# Fitting an antibody to the strands of Gp85

This site on Gp85, from Ormenosvirus, poses a mixed chemical problem. Its strands and adjoining loops place glutamines, which need hydrogen-bond partners when buried, near positively charged and hydrophobic side chains. An antibody Fv has to accommodate all three.

Target sequence: MVFQHGDVYHYQQYKGFINWVGKEYITLCIRQTLKEDRLQLDSKSKYVQVNVCIFPQNWDKLIKSNETLSDIFP

Starting design: VH: QVQLVQSGAEVKKPGASVKVSCKASGYTFTDYDINWVRQAPGQGLEWMGLIMFELGQKNYAQKLQGRVTMTTDTSTSTAYMELRSLRSDDTAVYYCARMGIGNTLAYWGQGTLVTVSS VL: DIQMTQSPSSLSASVGDRVTITCKASQNVYKDLGWYQQKPGKAPKRLIYSASNLDSGVPSRFSGSGSGTEFTLTISNLQPEDFATYYCQQDYDFTTTFGQGTKLEIK

Predicted starting complex, target first:
Amino acid sequence: MVFQHGDVYHYQQYKGFINWVGKEYITLCIRQTLKEDRLQLDSKSKYVQVNVCIFPQNWDKLIKSNETLSDIFP
Amino acid sequence: QVQLVQSGAEVKKPGASVKVSCKASGYTFTDYDINWVRQAPGQGLEWMGLIMFELGQKNYAQKLQGRVTMTTDTSTSTAYMELRSLRSDDTAVYYCARMGIGNTLAYWGQGTLVTVSS
Amino acid sequence: DIQMTQSPSSLSASVGDRVTITCKASQNVYKDLGWYQQKPGKAPKRLIYSASNLDSGVPSRFSGSGSGTEFTLTISNLQPEDFATYYCQQDYDFTTTFGQGTKLEIK
């Protein structure tokens, strides 16, 4: 399997995007929200993220989605 | 095949507690989150909370904070929901439900009627 | 919390009819919406996940559509077994919310 940053997958109940690709595991970002402070914050456009580490023995449980990152998160 | 089998009906007095069990089979218990949903007579579905195995966290509905505890016993593949300080408006059918694709509730237990009356 | 509003709250229809049930979210939930059928005395049954994907074993006369804030469940060629209560559901920030339900009755 070839993973690319930003590609969208289903894993178990989750849907998210590939946030990190490493030799020993990948991370799937299943939640991404803008930080709440400051209405015009986006010098502070950093997100709060929830990531799940997915190890190679579980990569066959990933189902690729045709959705884009902007289709699922802000 | 996935099954969720719940404990039997209960009758309680106001101020008591109830603990409902949900035994899961047919899948790896910790692969999917377990939710609890209740339904008062003639009413709609009300989400109570979930246990998130992958994230190691629990999330309870705001209205039930402080009164509800959700636990699991992974050795028996069993989830538990305890509701304390019962009131008459807690009379409902209580369901456990397993999360599935798209964060929807793929499988449901048969329901447990809890009646709270003086 | 996200508010989910279904319409109508109830409707009457005949066998063979086509009906549409609408669910509106108070904010963008993308396509993260499920539909459920419940018959009296029984647990809900999932019909649709991710707005438009039919669950296994659900007849093709059921369909779902929508994204963002407005979603529909359509039942074509109504059958006697389709008379039930229907719920929409979304999950946002690890919190699930159901619509209030739509009771579909035989006319």

All structures and outcomes here are computed, with each effect judged from a predicted interface and nothing measured in a laboratory. Numbering is sequential along each chain, and binder residues are marked heavy or light. Each variant is made from the best design so far and compared with it, and only improvements are carried forward.

## The heavy-chain loops around target Gln13

Variant 1. Heavy Asp31 makes a backbone hydrogen bond to target Gln12, while heavy Asn103 rests against target Gln13, their backbones hydrogen-bonded. Does heavy Asp31→Tyr/Asn103→Trp favour or disfavour predicted binding?

Result: It disfavours predicted binding. The antibody cannot be placed reliably, so its new contacts are unknown. Either ring may crowd this polar stretch.

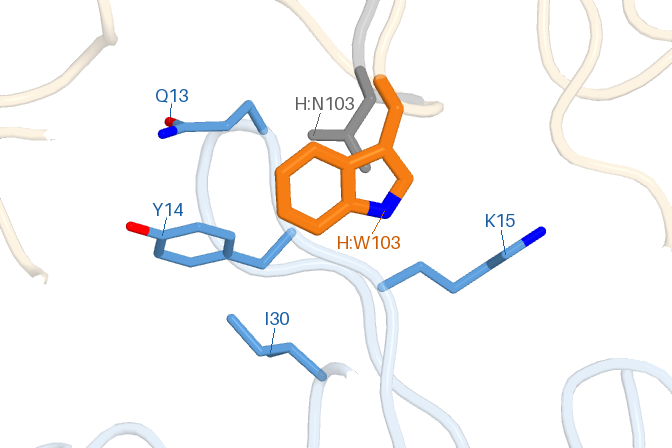
Heavy Asn103→Trp near target Gln13, Tyr14, Lys15 and Ile30, with the old side chain gray, the new one orange and target residues blue. Here and below, any dashes link polar atoms that lie close in one sampled model; only those that persist from model to model count as bonds in the text.

Variant 2. Heavy Asn103, in CDR-H3, contacts only target Gln13. Does heavy Asn103→Glu weaken or strengthen modelled binding?

Result: It greatly strengthens modelled binding and is carried forward. Glu103 keeps the Gln13 contacts, reaches target Tyr14 and forms a salt bridge with target Arg31. Heavy Asp33 gains a hydrogen bond to Tyr14, and light Asp91 replaces light Asp93 as a partner of Arg31. Glutamate's extra reach and negative charge probably suit the arginine.

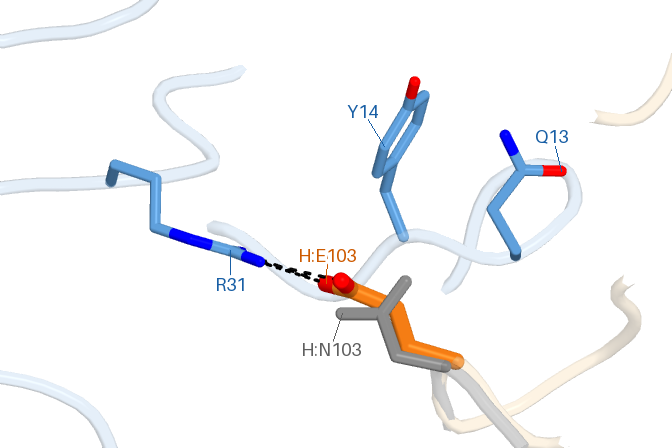
Heavy Asn103→Glu with target Gln13, Tyr14 and Arg31.

Variant 3. In CDR-H1, heavy Tyr32 lies against target Gln12, and heavy Asp33 hydrogen-bonds to target Gln13 and Tyr14. Would heavy Tyr32→Leu/Asp33→Tyr be expected to raise or lower binding?

Result: Lower it sharply, most likely. No dependable arrangement emerges. Losing the aspartate's hydrogen bonds is a plausible cause, but neither mutation is tested alone.

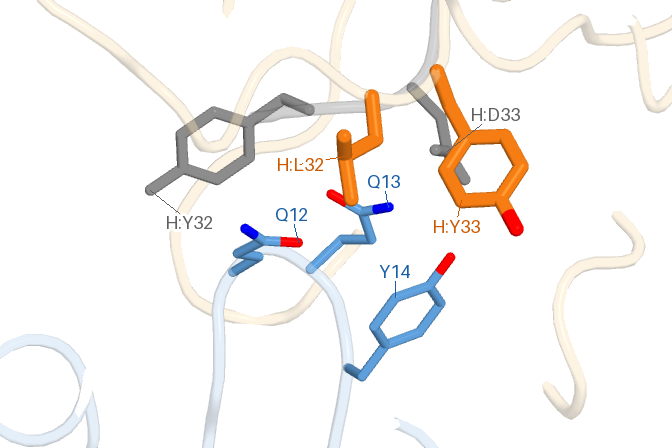
Heavy Tyr32→Leu/Asp33→Tyr laid onto the earlier design's pose, beside target Gln12, Gln13 and Tyr14.

## CDR-L3, CDR-H1 and CDR-H3

Variant 4. Light Phe94, in CDR-L3, sits against target Ile30, Arg31 and Val50. Is predicted binding preserved with light Phe94→Trp?

Result: No, it is predicted to fall. Tryptophan touches the same residues, but Arg31 exchanges its salt bridges with heavy Glu103 and light Asp91 for one with light Asp93. The larger ring may disturb the neighbouring charge pairs.

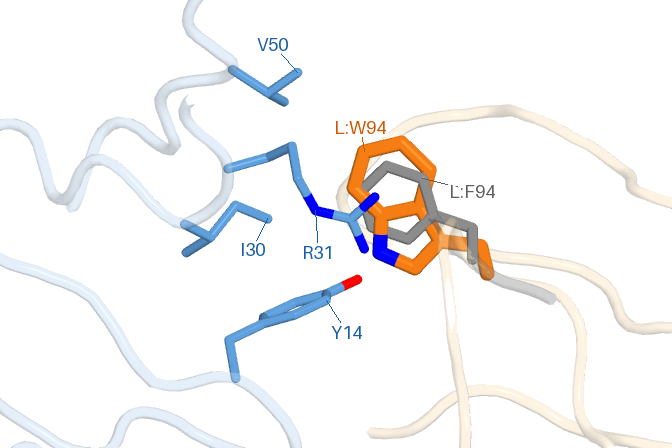
Light Phe94→Trp with target Tyr14, Ile30, Arg31 and Val50.

Variant 5. Heavy Asp31 now pairs with target Lys61 besides bonding to Gln12, and heavy Glu103 contacts target Gln13, Tyr14 and Arg31. Does heavy Asp31→Phe/Glu103→Phe favour or disfavour computed binding?

Result: It strongly disfavours computed binding, leaving the antibody's position uncertain. Phenylalanine can supply neither salt bridge, so either replacement could be responsible.

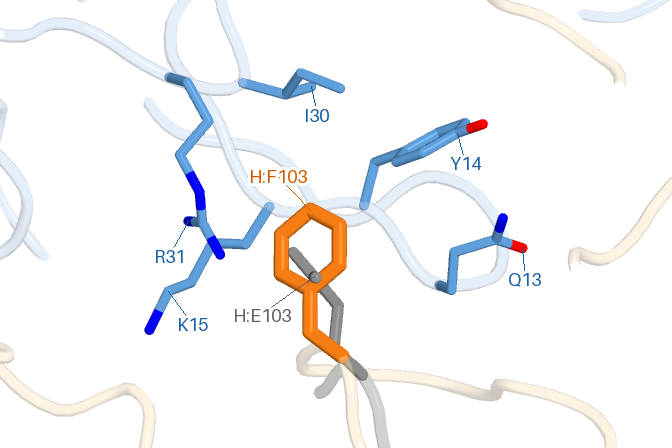
Heavy Glu103→Phe with target Gln13, Tyr14, Lys15, Ile30 and Arg31.

Variant 6. Heavy Gly100 grazes target Gln12 and Gln13, while heavy Ile101 leans on target His10. Does heavy Gly100→Glu/Ile101→Leu weaken or strengthen predicted binding?

Result: Neither; the prediction is about steady, and the pair is dropped. Glu100 only brushes Gln13 and Leu101 still meets His10, so the new side chains seem to add little.

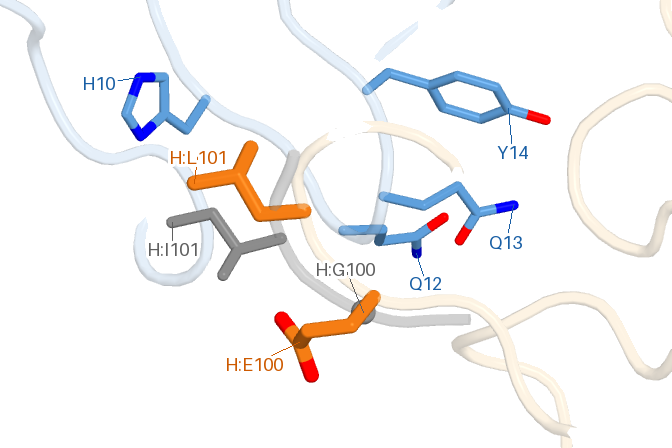
Heavy Gly100→Glu/Ile101→Leu with target His10, Gln12, Gln13 and Tyr14.

Variant 7. Heavy Gly100 again only skims target Gln12 and Gln13. Would heavy Gly100→Tyr be expected to raise or lower binding?

Result: Lower it greatly, most likely, and no trustworthy complex is predicted. Since glutamate is tolerated in variant 6, the trouble is probably the bulky ring more than the loss of glycine.

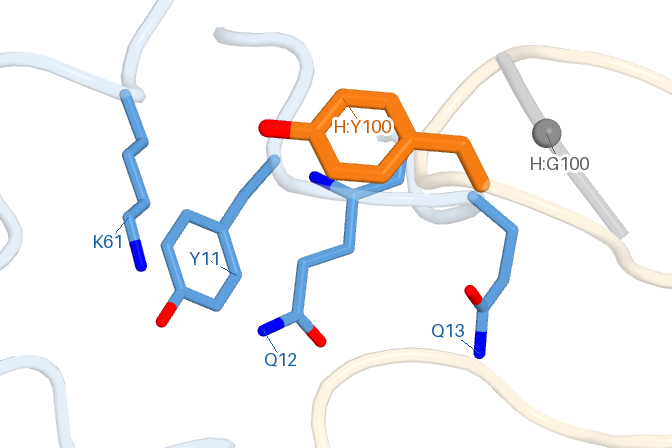
Heavy Gly100→Tyr laid onto the earlier design's pose, near target Tyr11, Gln12, Gln13 and Lys61.

Variant 8. Heavy Tyr32 rests on target Gln12. Is modelled binding preserved with heavy Tyr32→Phe?

Result: Yes, it is essentially preserved in the model, and tyrosine stays. Phenylalanine makes the same contact, suggesting that the hydroxyl contributes little.

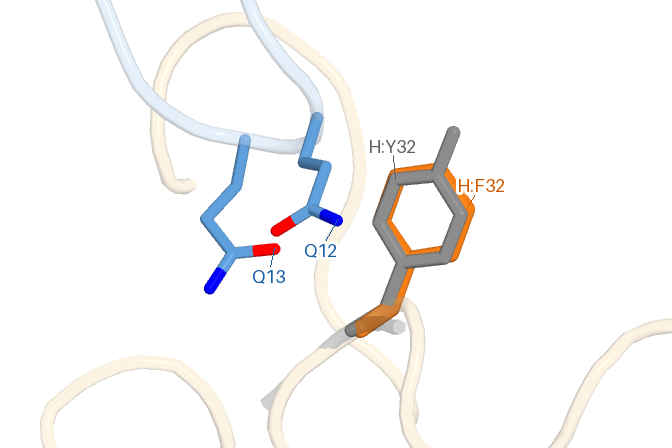
Heavy Tyr32→Phe with target Gln12 and Gln13.

## Heavy position 103 and the light-chain aspartates

Variant 9. Heavy Glu103 pairs with target Arg31, whereas light Asp55, in CDR-L2, has no consistent target contact. Does heavy Glu103→Lys/light Asp55→Ala favour or disfavour predicted binding?

Result: It disfavours predicted binding. Lys103 holds target Gln13 but loses Tyr14 and Arg31, and Ala55 remains unengaged. Repulsion between lysine and arginine is plausible, although the alanine's effect cannot be separated.

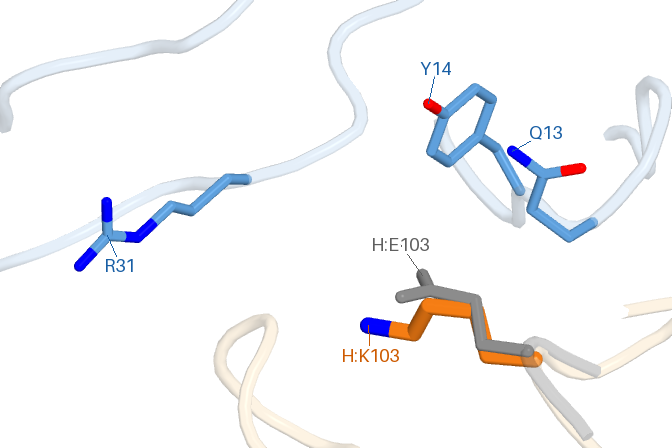
Heavy Glu103→Lys with target Gln13, Tyr14 and Arg31.

Variant 10. Heavy Glu103 and light Asp32 form salt bridges with target Arg31 and Lys15, respectively. Does heavy Glu103→Leu/light Asp32→Glu weaken or strengthen computed binding?

Result: It weakens computed binding. Glu32 still pairs with Lys15, and Leu103 retains target Gln13 and Tyr14 but cannot pair with Arg31. The missing charge is a likely cause, though both mutations may contribute.

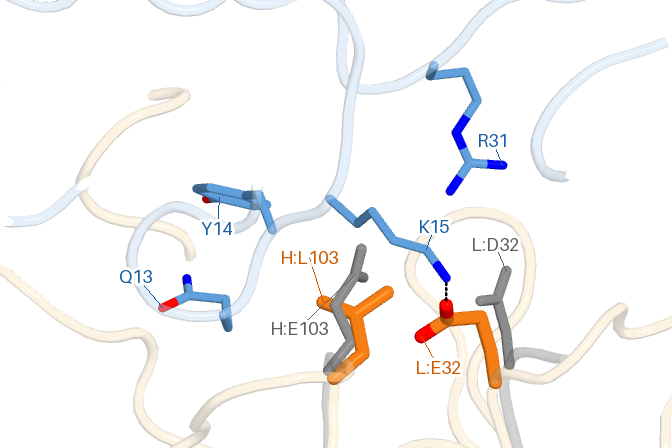
Heavy Glu103→Leu/light Asp32→Glu with target Gln13, Tyr14, Lys15 and Arg31.

Variant 11. Heavy Glu103 also hydrogen-bonds to target Gln13, backbone to backbone. Would heavy Glu103→Pro be expected to raise or lower binding?

Result: Lower it steeply, most likely. Proline makes only glancing contact with Gln13, losing the backbone bond along with target Tyr14 and Arg31. Its constrained ring and missing amide hydrogen probably prevent a bond that lysine and leucine both keep.

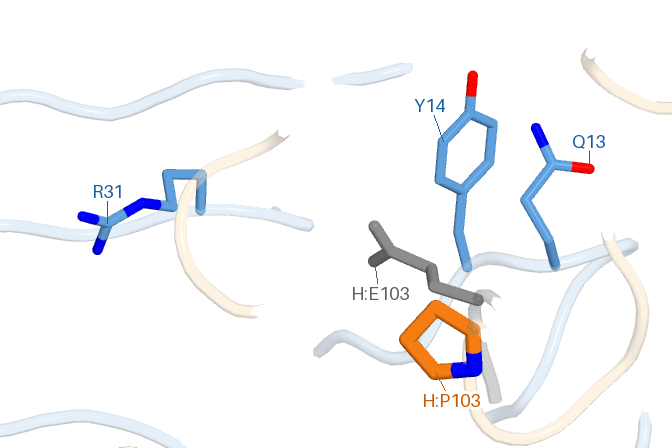
Heavy Glu103→Pro with target Gln13, Tyr14 and Arg31.

## CDR-H2 and the light-chain loops

Variant 12. Heavy Leu55, in CDR-H2, touches target Val50, while light Tyr92 has no lasting contact. Is predicted binding preserved with heavy Leu55→Phe/light Tyr92→Ile?

Result: It is predicted to be preserved and improved, and both mutations are kept. Phe55 spans target Ile30 and Val50, while Ile92 lies against target Arg31 and makes a backbone hydrogen bond to it. Light Asp32 also pairs with Arg31. Broader hydrophobic coverage and a better-enclosed arginine could each help.

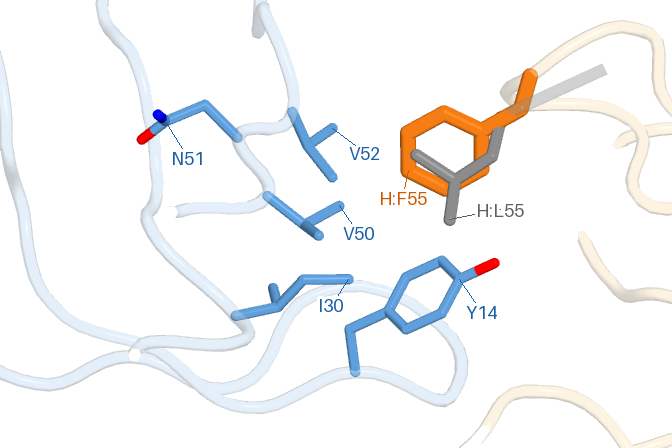
Heavy Leu55→Phe with target Tyr14, Ile30, Val50, Asn51 and Val52.

Variant 13. Light Tyr30 now rests on target Pro74, and light Asp91 holds target Arg31 by a salt bridge and a backbone hydrogen bond. Does light Tyr30→Leu/Asp91→His favour or disfavour modelled binding?

Result: It favours modelled binding and becomes the best design so far. Leu30 meets target Phe73, and His91 keeps the backbone bond, but Arg31 loses its salt bridges to light positions 32 and 91. Leucine may fit the target's tail better, though the contacts do not clearly explain the gain.

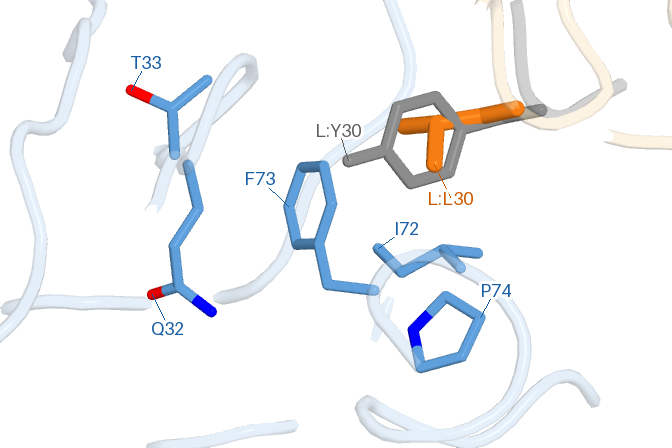
Light Tyr30→Leu with target Ile72, Phe73 and Pro74.

Variant 14. Light Ile92 touches target Arg31 and makes a backbone hydrogen bond to it. Does the reversion light Ile92→Tyr weaken or strengthen predicted binding?

Result: Neither; the prediction is about steady, so isoleucine stays. Tyrosine now makes the same contacts. This hints that heavy Phe55 drives the gain in variant 12, although the surrounding design has since changed.

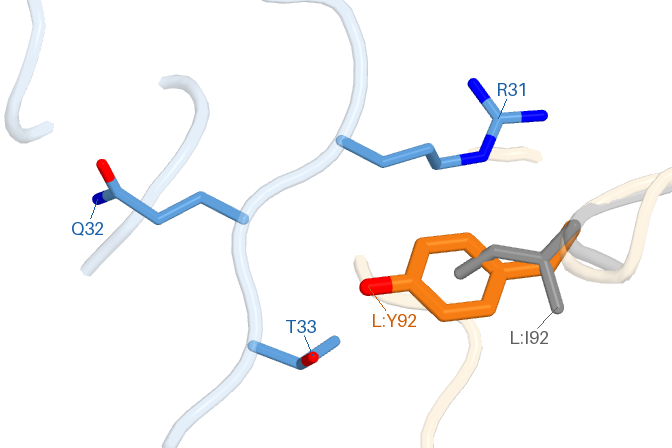
Light Ile92→Tyr with target Arg31, Gln32 and Thr33.

Variant 15. Heavy Tyr32 contacts target Gln12 and Gln13, and heavy Phe55 covers target Ile30, Val50 and Val52. Would heavy Tyr32→Arg/Phe55→Tyr be expected to raise or lower binding?

Result: Lower it greatly, most likely. The complex is too uncertain to assign contacts. A hydroxyl buried among hydrocarbons could be costly, as could a flexible cation replacing a ring.

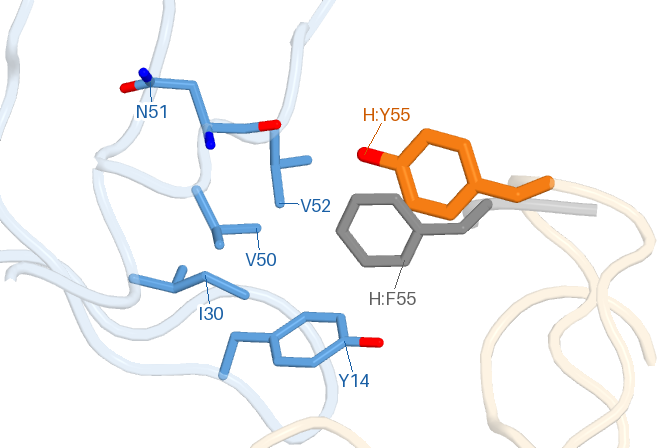
Heavy Phe55→Tyr laid onto the earlier design's pose, near target Ile30, Val50 and Val52.

Variant 16. Light Ile92 still lies against target Arg31 and hydrogen-bonds to it. Is computed binding preserved with light Ile92→Phe?

Result: No, computed binding is reduced. Phenylalanine keeps no regular contact with the target. Tyrosine is tolerated here, so ring size alone cannot explain the loss, and the cause remains unclear.

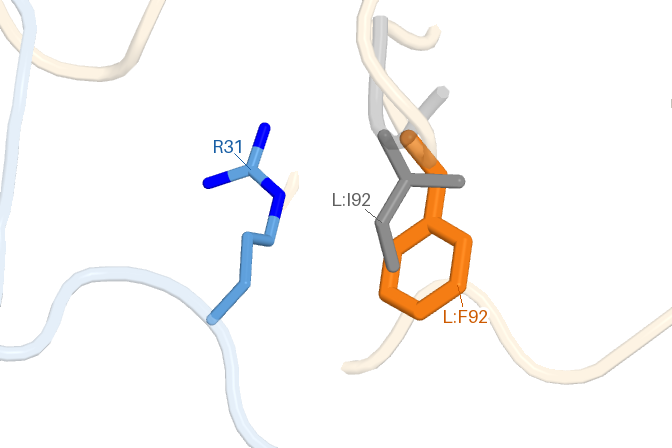
Light Ile92→Phe with target Arg31.

Variant 17. Light Phe94 covers target Ile30, Arg31 and Val50. Does light Phe94→Ile favour or disfavour predicted binding?

Result: It strongly disfavours predicted binding. Isoleucine maintains none of these contacts, while heavy Phe55 loses target Val52 and heavy Glu103 loses target Tyr14. With tryptophan also unfavourable, the site appears matched to phenylalanine's size and shape.

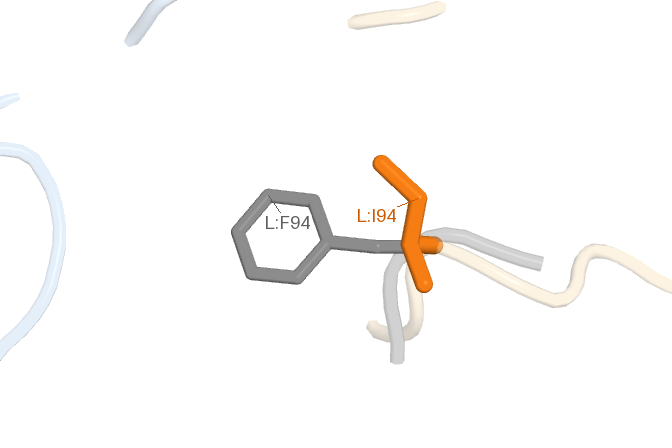
Light Phe94→Ile, with the old binder laid onto the new pose.

## The whole interface

The best design overall is variant 13, carrying heavy Leu55→Phe/Asn103→Glu and light Tyr30→Leu/Asp91→His/Tyr92→Ile. Its interface is confidently modelled, and its predicted binding is far better than the starting design's.

Final design: VH: QVQLVQSGAEVKKPGASVKVSCKASGYTFTDYDINWVRQAPGQGLEWMGLIMFEFGQKNYAQKLQGRVTMTTDTSTSTAYMELRSLRSDDTAVYYCARMGIGETLAYWGQGTLVTVSS VL: DIQMTQSPSSLSASVGDRVTITCKASQNVLKDLGWYQQKPGKAPKRLIYSASNLDSGVPSRFSGSGSGTEFTLTISNLQPEDFATYYCQQHIDFTTTFGQGTKLEIK

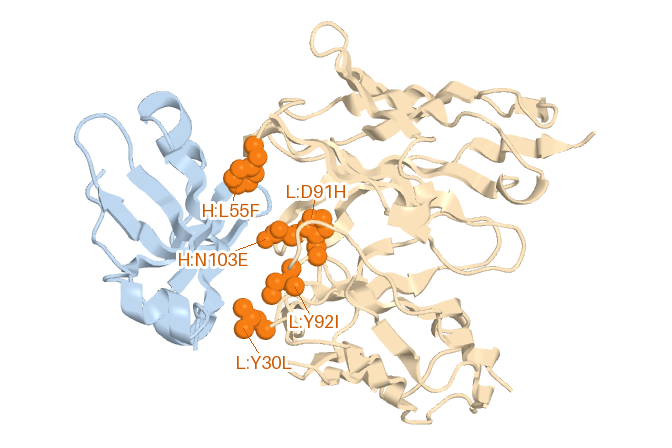
The final complex, with the target pale blue, the binder pale orange and side chains that differ from the start as orange spheres.

The predictions favour a polar grip around target Gln13, with backbone hydrogen bonds from heavy Gly102 and Glu103 and a further hydrogen bond from heavy Asp33. Glutamate at heavy 103, which also pairs with target Arg31, gives the clearest single gain. Beside this grip, they favour phenylalanines at heavy 55 and light 94 over the target's Ile30, Val50 and Val52 patch. Light Leu30 and His91 are favoured as a pair. Heavy 32 accepts tyrosine or phenylalanine, and light 92 accepts isoleucine or tyrosine.

The predictions argue against proline at heavy 103, tyrosine at heavy 100, phenylalanine at light 92, and tryptophan or isoleucine at light 94. On the less direct evidence of paired mutations, they also discourage positive or hydrophobic side chains at heavy 103 and aromatic replacements for heavy Asp31 and Asp33.